# Mutating a minibinder against a bacterial peptidase C39 domain-containing protein

Target sequence: MWLALWPVPMLWLLLGAKINFKNLFMIKLKPFRETPGLCGPASLKIVMDYYGVSVSEADIAKIAGATQEKGVSVAGLIKAARHFGFKVLVKENSSLDDLSYYVKKEIPVIVDWFSEDDGHFSVVADIDKNNVILMDPAIRKFLIYIRRRKFPRETFLRIWFDFPGDYIKTSKDLVLRLMIAVLPKYVGKL

Starting minibinder: MRRELTLKEAARLYTRFLLDGPGRPSRRFSASLAEIREAFRSGASDPDDLAEALIRFFRQFRFDR

Predicted structure:
Amino acid sequence: MWLALWPVPMLWLLLGAKINFKNLFMIKLKPFRETPGLCGPASLKIVMDYYGVSVSEADIAKIAGATQEKGVSVAGLIKAARHFGFKVLVKENSSLDDLSYYVKKEIPVIVDWFSEDDGHFSVVADIDKNNVILMDPAIRKFLIYIRRRKFPRETFLRIWFDFPGDYIKTSKDLVLRLMIAVLPKYVGKL
Amino acid sequence: MRRELTLKEAARLYTRFLLDGPGRPSRRFSASLAEIREAFRSGASDPDDLAEALIRFFRQFRFDR
């Protein structure tokens, strides 16, 4: 019964065919609510659930070397994705066209951006001419779980950065416009 | 007496300013934002210029607590 509701791309396509073209580009991601500090593992879990691979946030965090206090490194997240049978394509200095390329192929992309609280991982659910839409695992103020964050394109470009320490001396200390596209190694083995 | 913000504190204020809508920043703050915006627009081809603009912007940002 619950599997019939998630994911339901064929039902969504039938509804989209009657409504308009924009629904063909939205990746249907199941929301997942992070354990605070584990946005990287939570974002990877959102992607793995989309591909039908059920692994707990805690198990992903263990493989990635993530903790609630320190979060996760990009290298740790890549290690976890590969451990669970995924191929990753990592790009820094990415553009919105790079995101659009993967979204049009229904390939989820994890992005590292600077949120209201700190550097943060989320999953790109959609991108159109005006907006970037993220499936965001974060718990926001007032205990409101906002499953999707919608940013004007120019706004996202201005916050699409992170830095791991308390300093920036050179461009090497800045994580600029990082994306991690996650694909199954074996399409039939999900 | 003003205290120096950490880079994380400055980045958080920067992001909150962009997401909460336009405040009325000081003239100096507005010039720094325009400079970062221009570097972001052109910095897709030169990340070092963008990093330098961010460093310069965050160093200017001080508040008392």

All structures and binding outcomes here are computed predictions, not measurements.

## Variant 1: L18R + L19F

In the starting design, the first template, L18 lay against target R158, and L19 against target E116 and F151. The predicted effect was negative, and no reliable binding pose emerged. An arginine beside R158 may have been repelled, or the phenylalanine may have been too bulky.

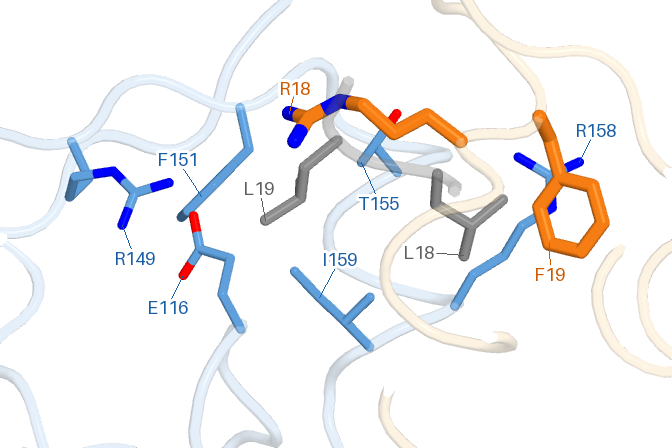
L18R + L19F laid onto the template's pose near target E116, F151 and R158, with old side chains gray, new ones orange and target residues blue. Each close-up shows one of several predicted models, with close polar atoms joined by dashes; the text follows the consensus of the predictions, so the two can differ.

## Variant 2: K8H + A11F

Binder K8 formed a salt bridge with target D118 and hydrogen-bonded to the F163 backbone, while both K8 and A11 touched target F114 and F163. This pair had a negative predicted effect, leaving the pose uncertain. Histidine lacks lysine's reach and dependable charge, and a ring at 11 probably crowded the target's aromatics.

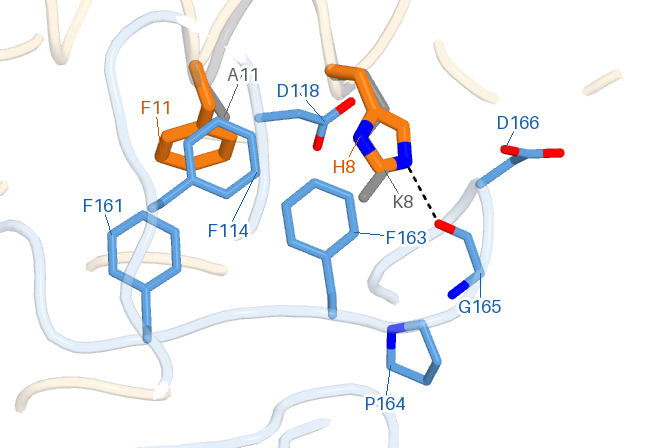
K8H + A11F with target F114, D118 and F163.

## Variant 3: L7G + Y14E + A44R + I55V

L7 contacted target F163 and D166 through I168, and Y14 met R158 and F161. A44 grazed target R177, while I55 touched I168 and K169. The predicted effect was strongly negative, with no dependable pose. Stripping so much hydrophobic surface at once is a plausible cause.

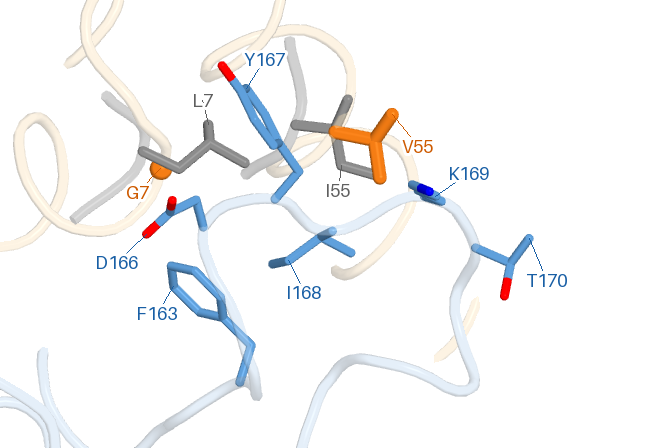
L7G and I55V with target F163, Y167, I168 and K169.

## Variant 4: K8F + A11V + Y14F + I55H

K8 and A11 sat against target F114 and F163, Y14 hydrogen-bonded to the target's R158 backbone, and I55 rested on target I168. The prediction was strongly negative, and the binder could not be placed reliably. Losing lysine's charge and tyrosine's hydroxyl may both have contributed.

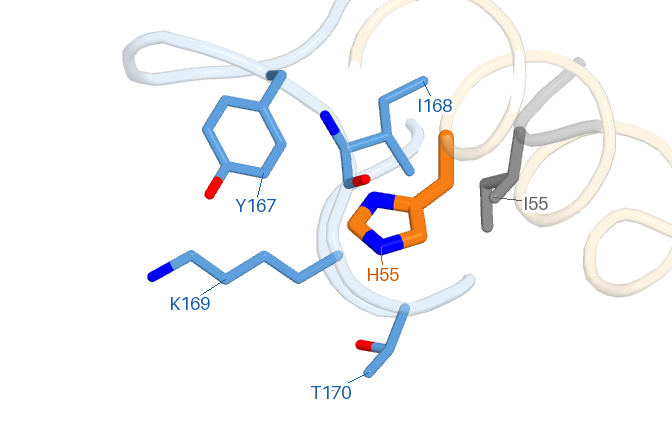
I55H with target I168 and K169.

## Variant 5: I36V + G43S + D48E + A51V

Of these residues only A51 had a steady contact, with target S171. Together the mutations had a negative predicted effect. E48 hydrogen-bonded to target S171 and V51 reached I168 and L174, but binder K8 lost its hydrogen bond to the F163 backbone. The contacts do not clearly explain the result.

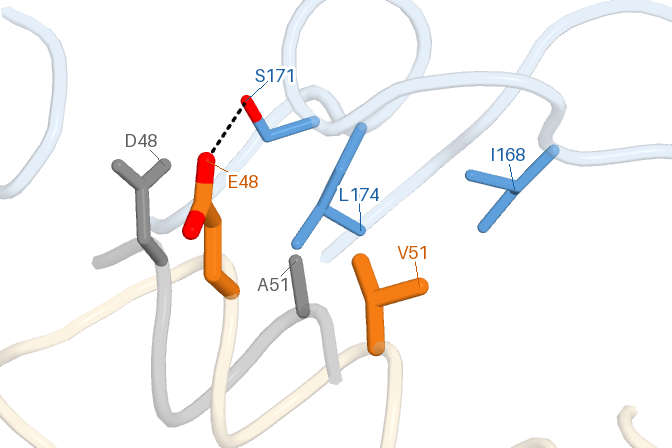
A51V and D48E with target I168, S171 and L174.

## Variant 6: Y14W + L50D + I55E + F58L

Y14 and F58 both touched target F161, L50 touched L176, and I55 touched I168 and K169. The predicted effect came out negative, and the pose shifted. W14 kept the tyrosine's contacts, but D50 only brushed target Y167, and E55 and L58 had no steady partners. The loss of helix 3's hydrophobic face seems the likelier culprit.

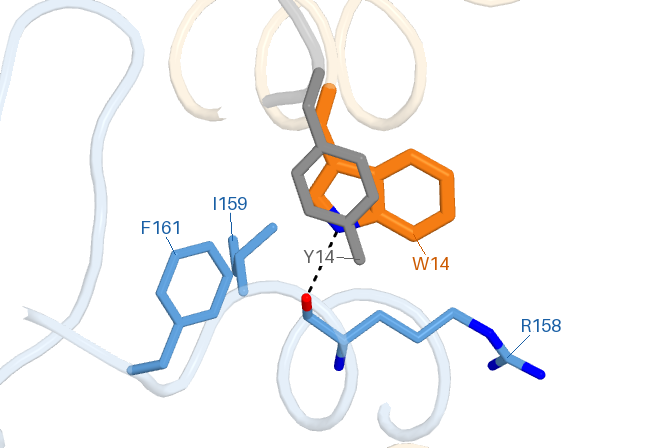
Y14W with target R158, I159 and F161.

## Variant 7: Y14T + L18Q + P47Q + D48Y

Y14 and L18 leaned on target R158, P47 touched target N93, and D48 had no steady partner. A strongly negative effect was predicted, without a trustworthy pose. Threonine probably could not replace tyrosine's long reach, though no mutation was isolated.

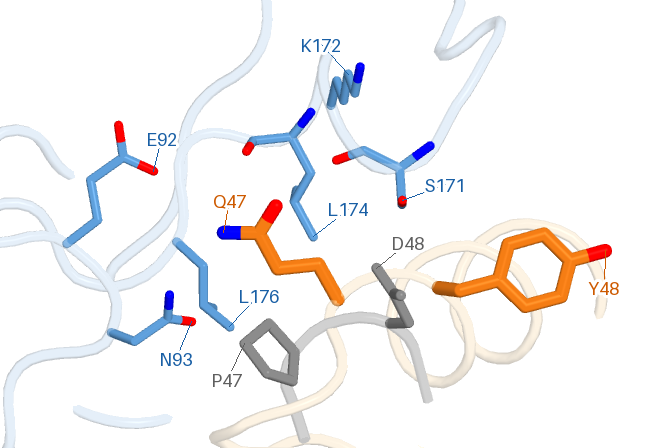
P47Q and D48Y with target N93, S171 and L174.

## Variant 8: T15M + L18V + F40L + L50R

T15 hydrogen-bonded to the target's F114 backbone and touched S115 and I159. L18 and F40 met target R158, and L50 met L176. The predicted effect was negative, with the pose unresolved. Methionine lacks threonine's hydroxyl and may not have fitted its space.

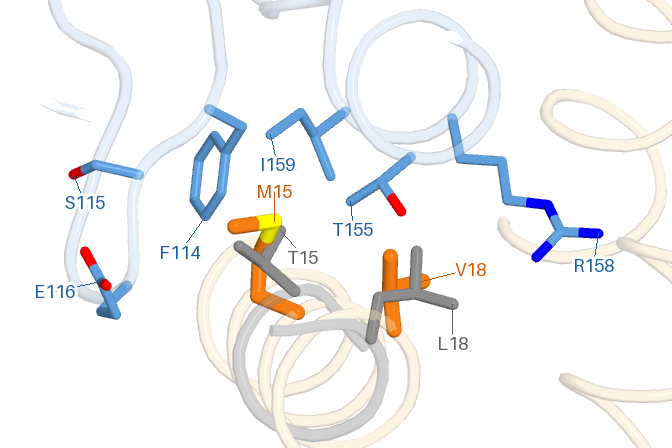
T15M and L18V with target F114, S115, R158 and I159.

## Variant 9: A11K + L19V + A51S + F58G

A11 faced target F114 and F163, L19 faced E116 and F151, A51 faced S171, and F58 faced F161. This set's predicted effect was strongly negative, and no convincing pose remained. Lysine would push a charge between aromatic rings, while glycine would remove a ring and could weaken helix 3.

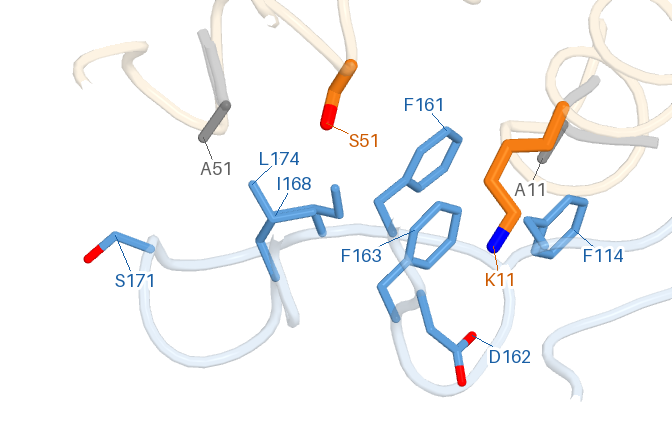
A11K and A51S with target F114, F163 and S171.

## Variant 10: L7D + L18Q + R37A + R41A

L7 touched target F163 and D166 through I168, and L18 touched R158. Neither binder arginine had a steady contact. The predicted effect was strongly positive, and this variant became the template.

D7 stayed against target F163, Y167 and I168, adding hydrogen bonds to the D166 and I168 backbones. Q18 hydrogen-bonded to target R158 and reached I159. Binder T6 gained contact with D166 and Y167, and binder K8 bonded to the G165 backbone. Polar groups seem to suit this loop's exposed backbone, but the credit belongs to the set, especially as L18Q was also in variant 7.

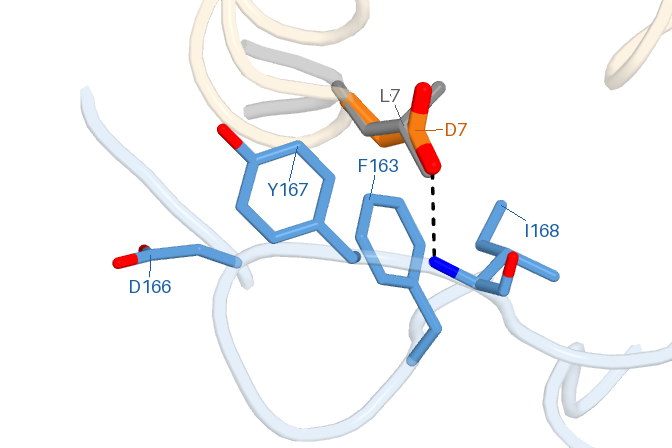
L7D with target F163, D166, Y167 and I168.

## Variant 11: S42D + A51K

S42 had no steady partner, and A51 now touched target L174. The pair gave a positive predicted effect and was carried forward as the new template. K51 lay along target S171, L174 and L176 and hydrogen-bonded to the S171 and L174 backbones. Lysine offers a greasy stem and a tip that suits backbone carbonyls, so it is the likelier contributor, as D42 made no steady contact.

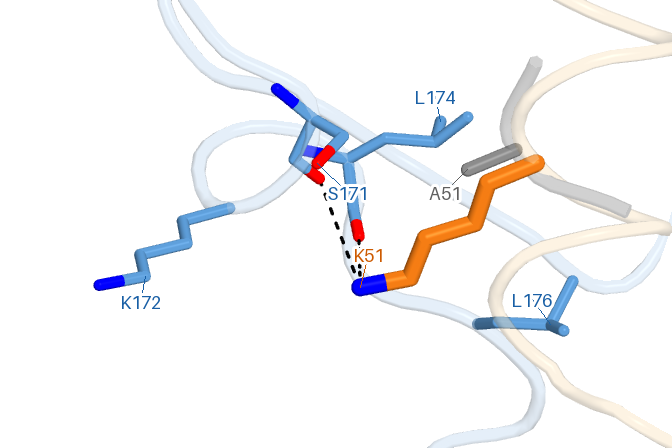
A51K with target S171, L174 and L176.

## Variant 12: L50R + R62L

L50 rested on target L176, and R62 on target Y167. Here the predicted effect was negative. R50 kept L176 but brought its charge near target R177, L62 lost Y167, and binder I55 lost S171. Either the repulsion or the lost contacts could have been responsible.

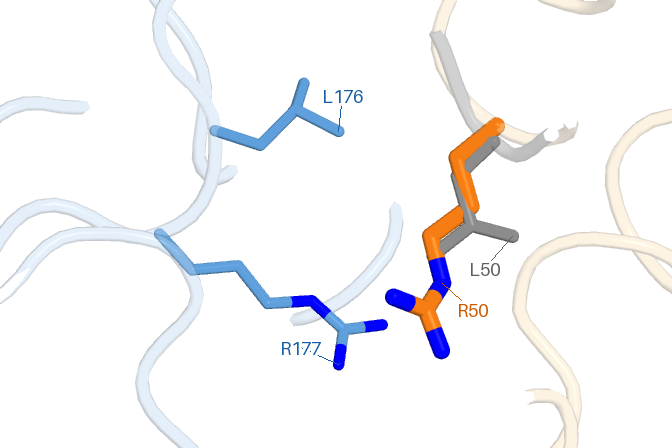
L50R with target L176 and R177.

## Variant 13: K8R + F40L + E52D + R62P

K8 bonded to target D118 and the backbone of the F163 to D166 loop. F40 touched target L157 and R158, R62 touched Y167, and E52 had no steady partner. The combination was predicted to have a negative effect. R8 kept lysine's bonds and added a salt bridge to target D162, but L40 lost L157, P62 lost Y167, and binder K51 lost its bond to the S171 backbone. Those losses may have outweighed the gain.

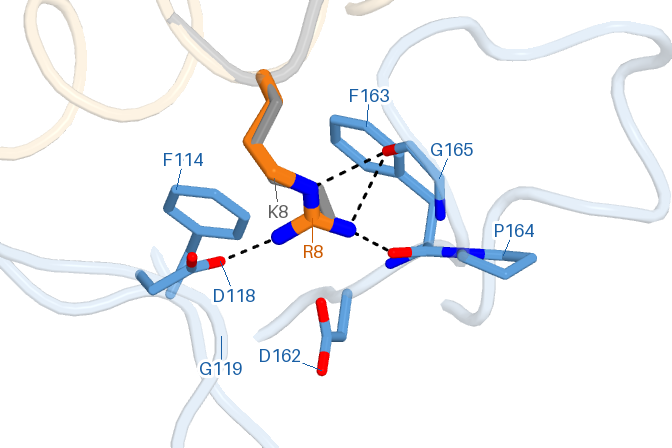
K8R with target D118, D162 and F163.

## Variant 14: D48E + L50R

D48 lacked a steady contact, and L50 sat on target L176. The predicted effect was neutral, so the template stayed. E48 hydrogen-bonded to target S171, while R50 again touched L176 and approached R177. This points toward R62L as the problem in variant 12, unless E48 offset a cost of R50 here.

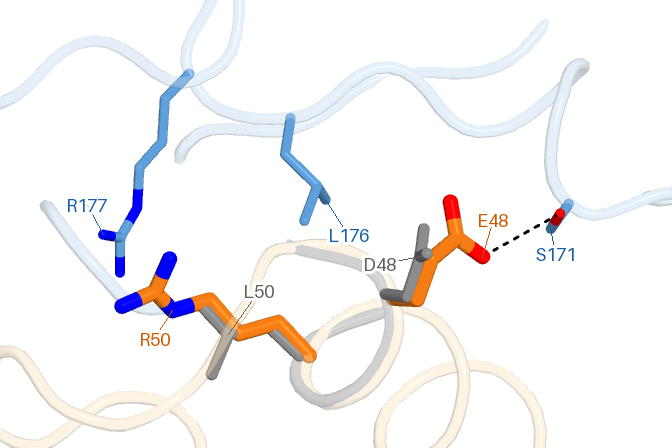
D48E + L50R with target S171, L176 and R177.

## Variant 15: K8M + A11W + Q18H + L50D

K8 held target D118, A11 nestled against F114, F161 and F163, Q18 met R158 and I159, and L50 met L176. The effect was strongly negative in the prediction, which gave no credible pose. Methionine cannot form the salt bridge, and tryptophan was probably far too large for position 11.

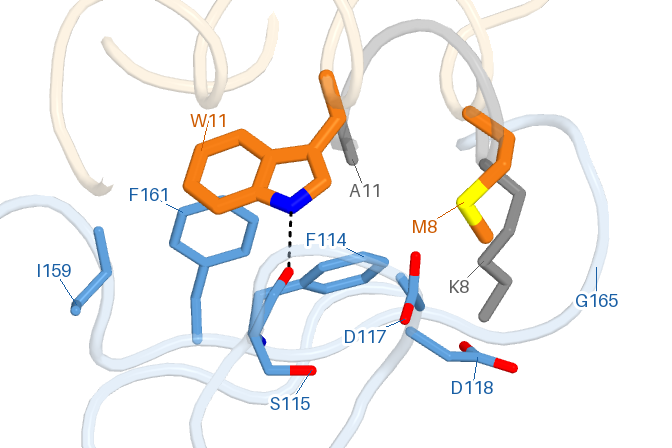
K8M and A11W with target F114, D118 and F161.

## Variant 16: A39L + F58R

A39 had no steady target contact, whereas F58 lay against target F161 and I168. The pair produced a strongly negative predicted effect and no reliable pose. A charge on that hydrophobic patch is the obvious suspect, although L39 could have disturbed the binder's own fold.

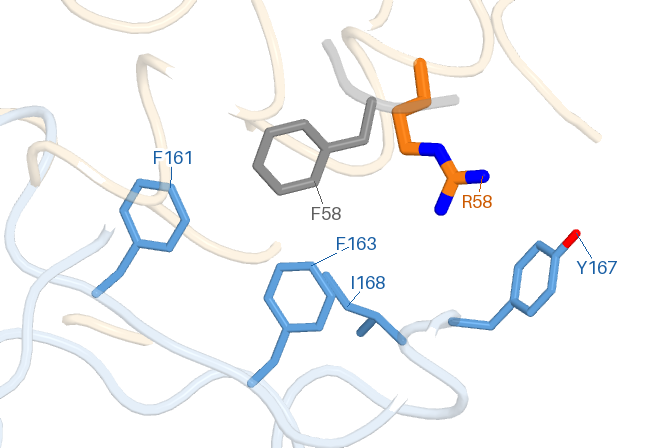
F58R laid onto the template's pose near target F161, F163 and I168.

## Variant 17: K8R + T15A + K51Y + F58L

K8 paired with target D118, T15 bonded to the F114 backbone, K51 bonded to the S171 and L174 backbones, and F58 touched F161 and I168. Overall, the predicted effect was negative. R8 again added target D162, but A15 lost the hydrogen bond, Y51 moved toward target I168 through S171, and L58 only skimmed I168. The extra salt bridge apparently could not compensate.

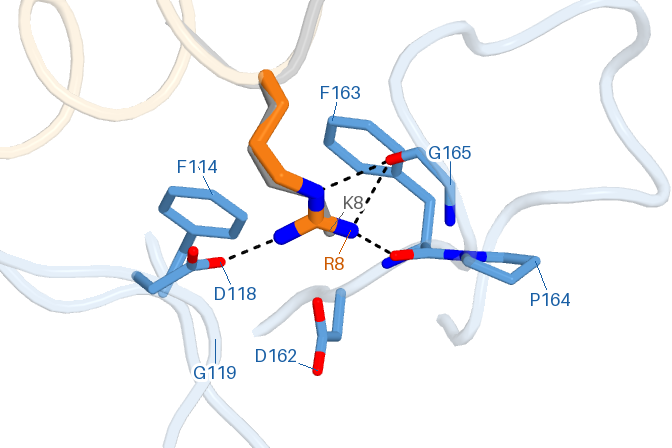
K8R with target F114, D118 and D162.

## The best design and what the target wants

Variant 11 was the best design, with a confidently modelled interface and far better predicted binding than the start. It carried L7D + L18Q + R37A + R41A + S42D + A51K.

Final sequence: MRRELTDKEAARLYTRFQLDGPGRPSRRFSASLAEIAEAFADGASDPDDLKEALIRFFRQFRFDR

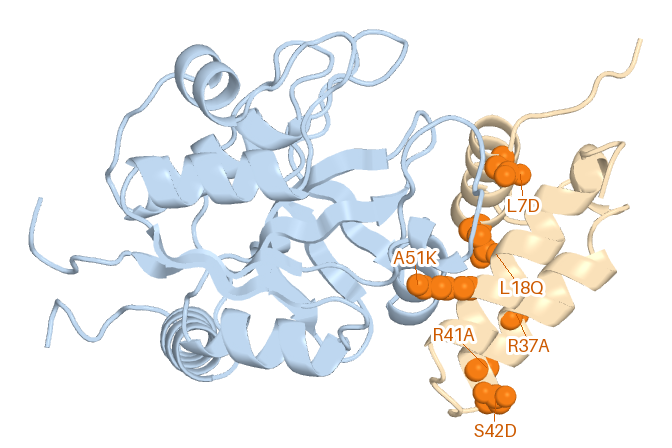
The final complex, with the target pale blue, the binder pale orange and side chains changed from the start as orange spheres.

Since mutations always came in groups, the preferences at single positions are inferences. On helix 1, the predictions favor aspartate at 7 for the backbone of the target's D166 to I168 stretch, and a long cation at 8 for target D118, which binder R12 also engaged. They favor alanine at 11 against target F114, F161 and F163, a large aromatic at 14 beside R158 and F161, and threonine at 15 for the F114 backbone. Q18, L19 and F40 covered the target's R158 and F151 region.

On helix 3, the predictions favor hydrophobic L54, I55 and F58 against target F161, I168 and L174, with lysine at 51 reaching the S171 and L174 backbones. Position 50 tolerated arginine alongside E48, without gain, and R62 seems worth keeping for target Y167.

The predictions argue against enlarging A11, removing the charge at 8, shrinking Y14 or F58, and putting charges at 55 or 58.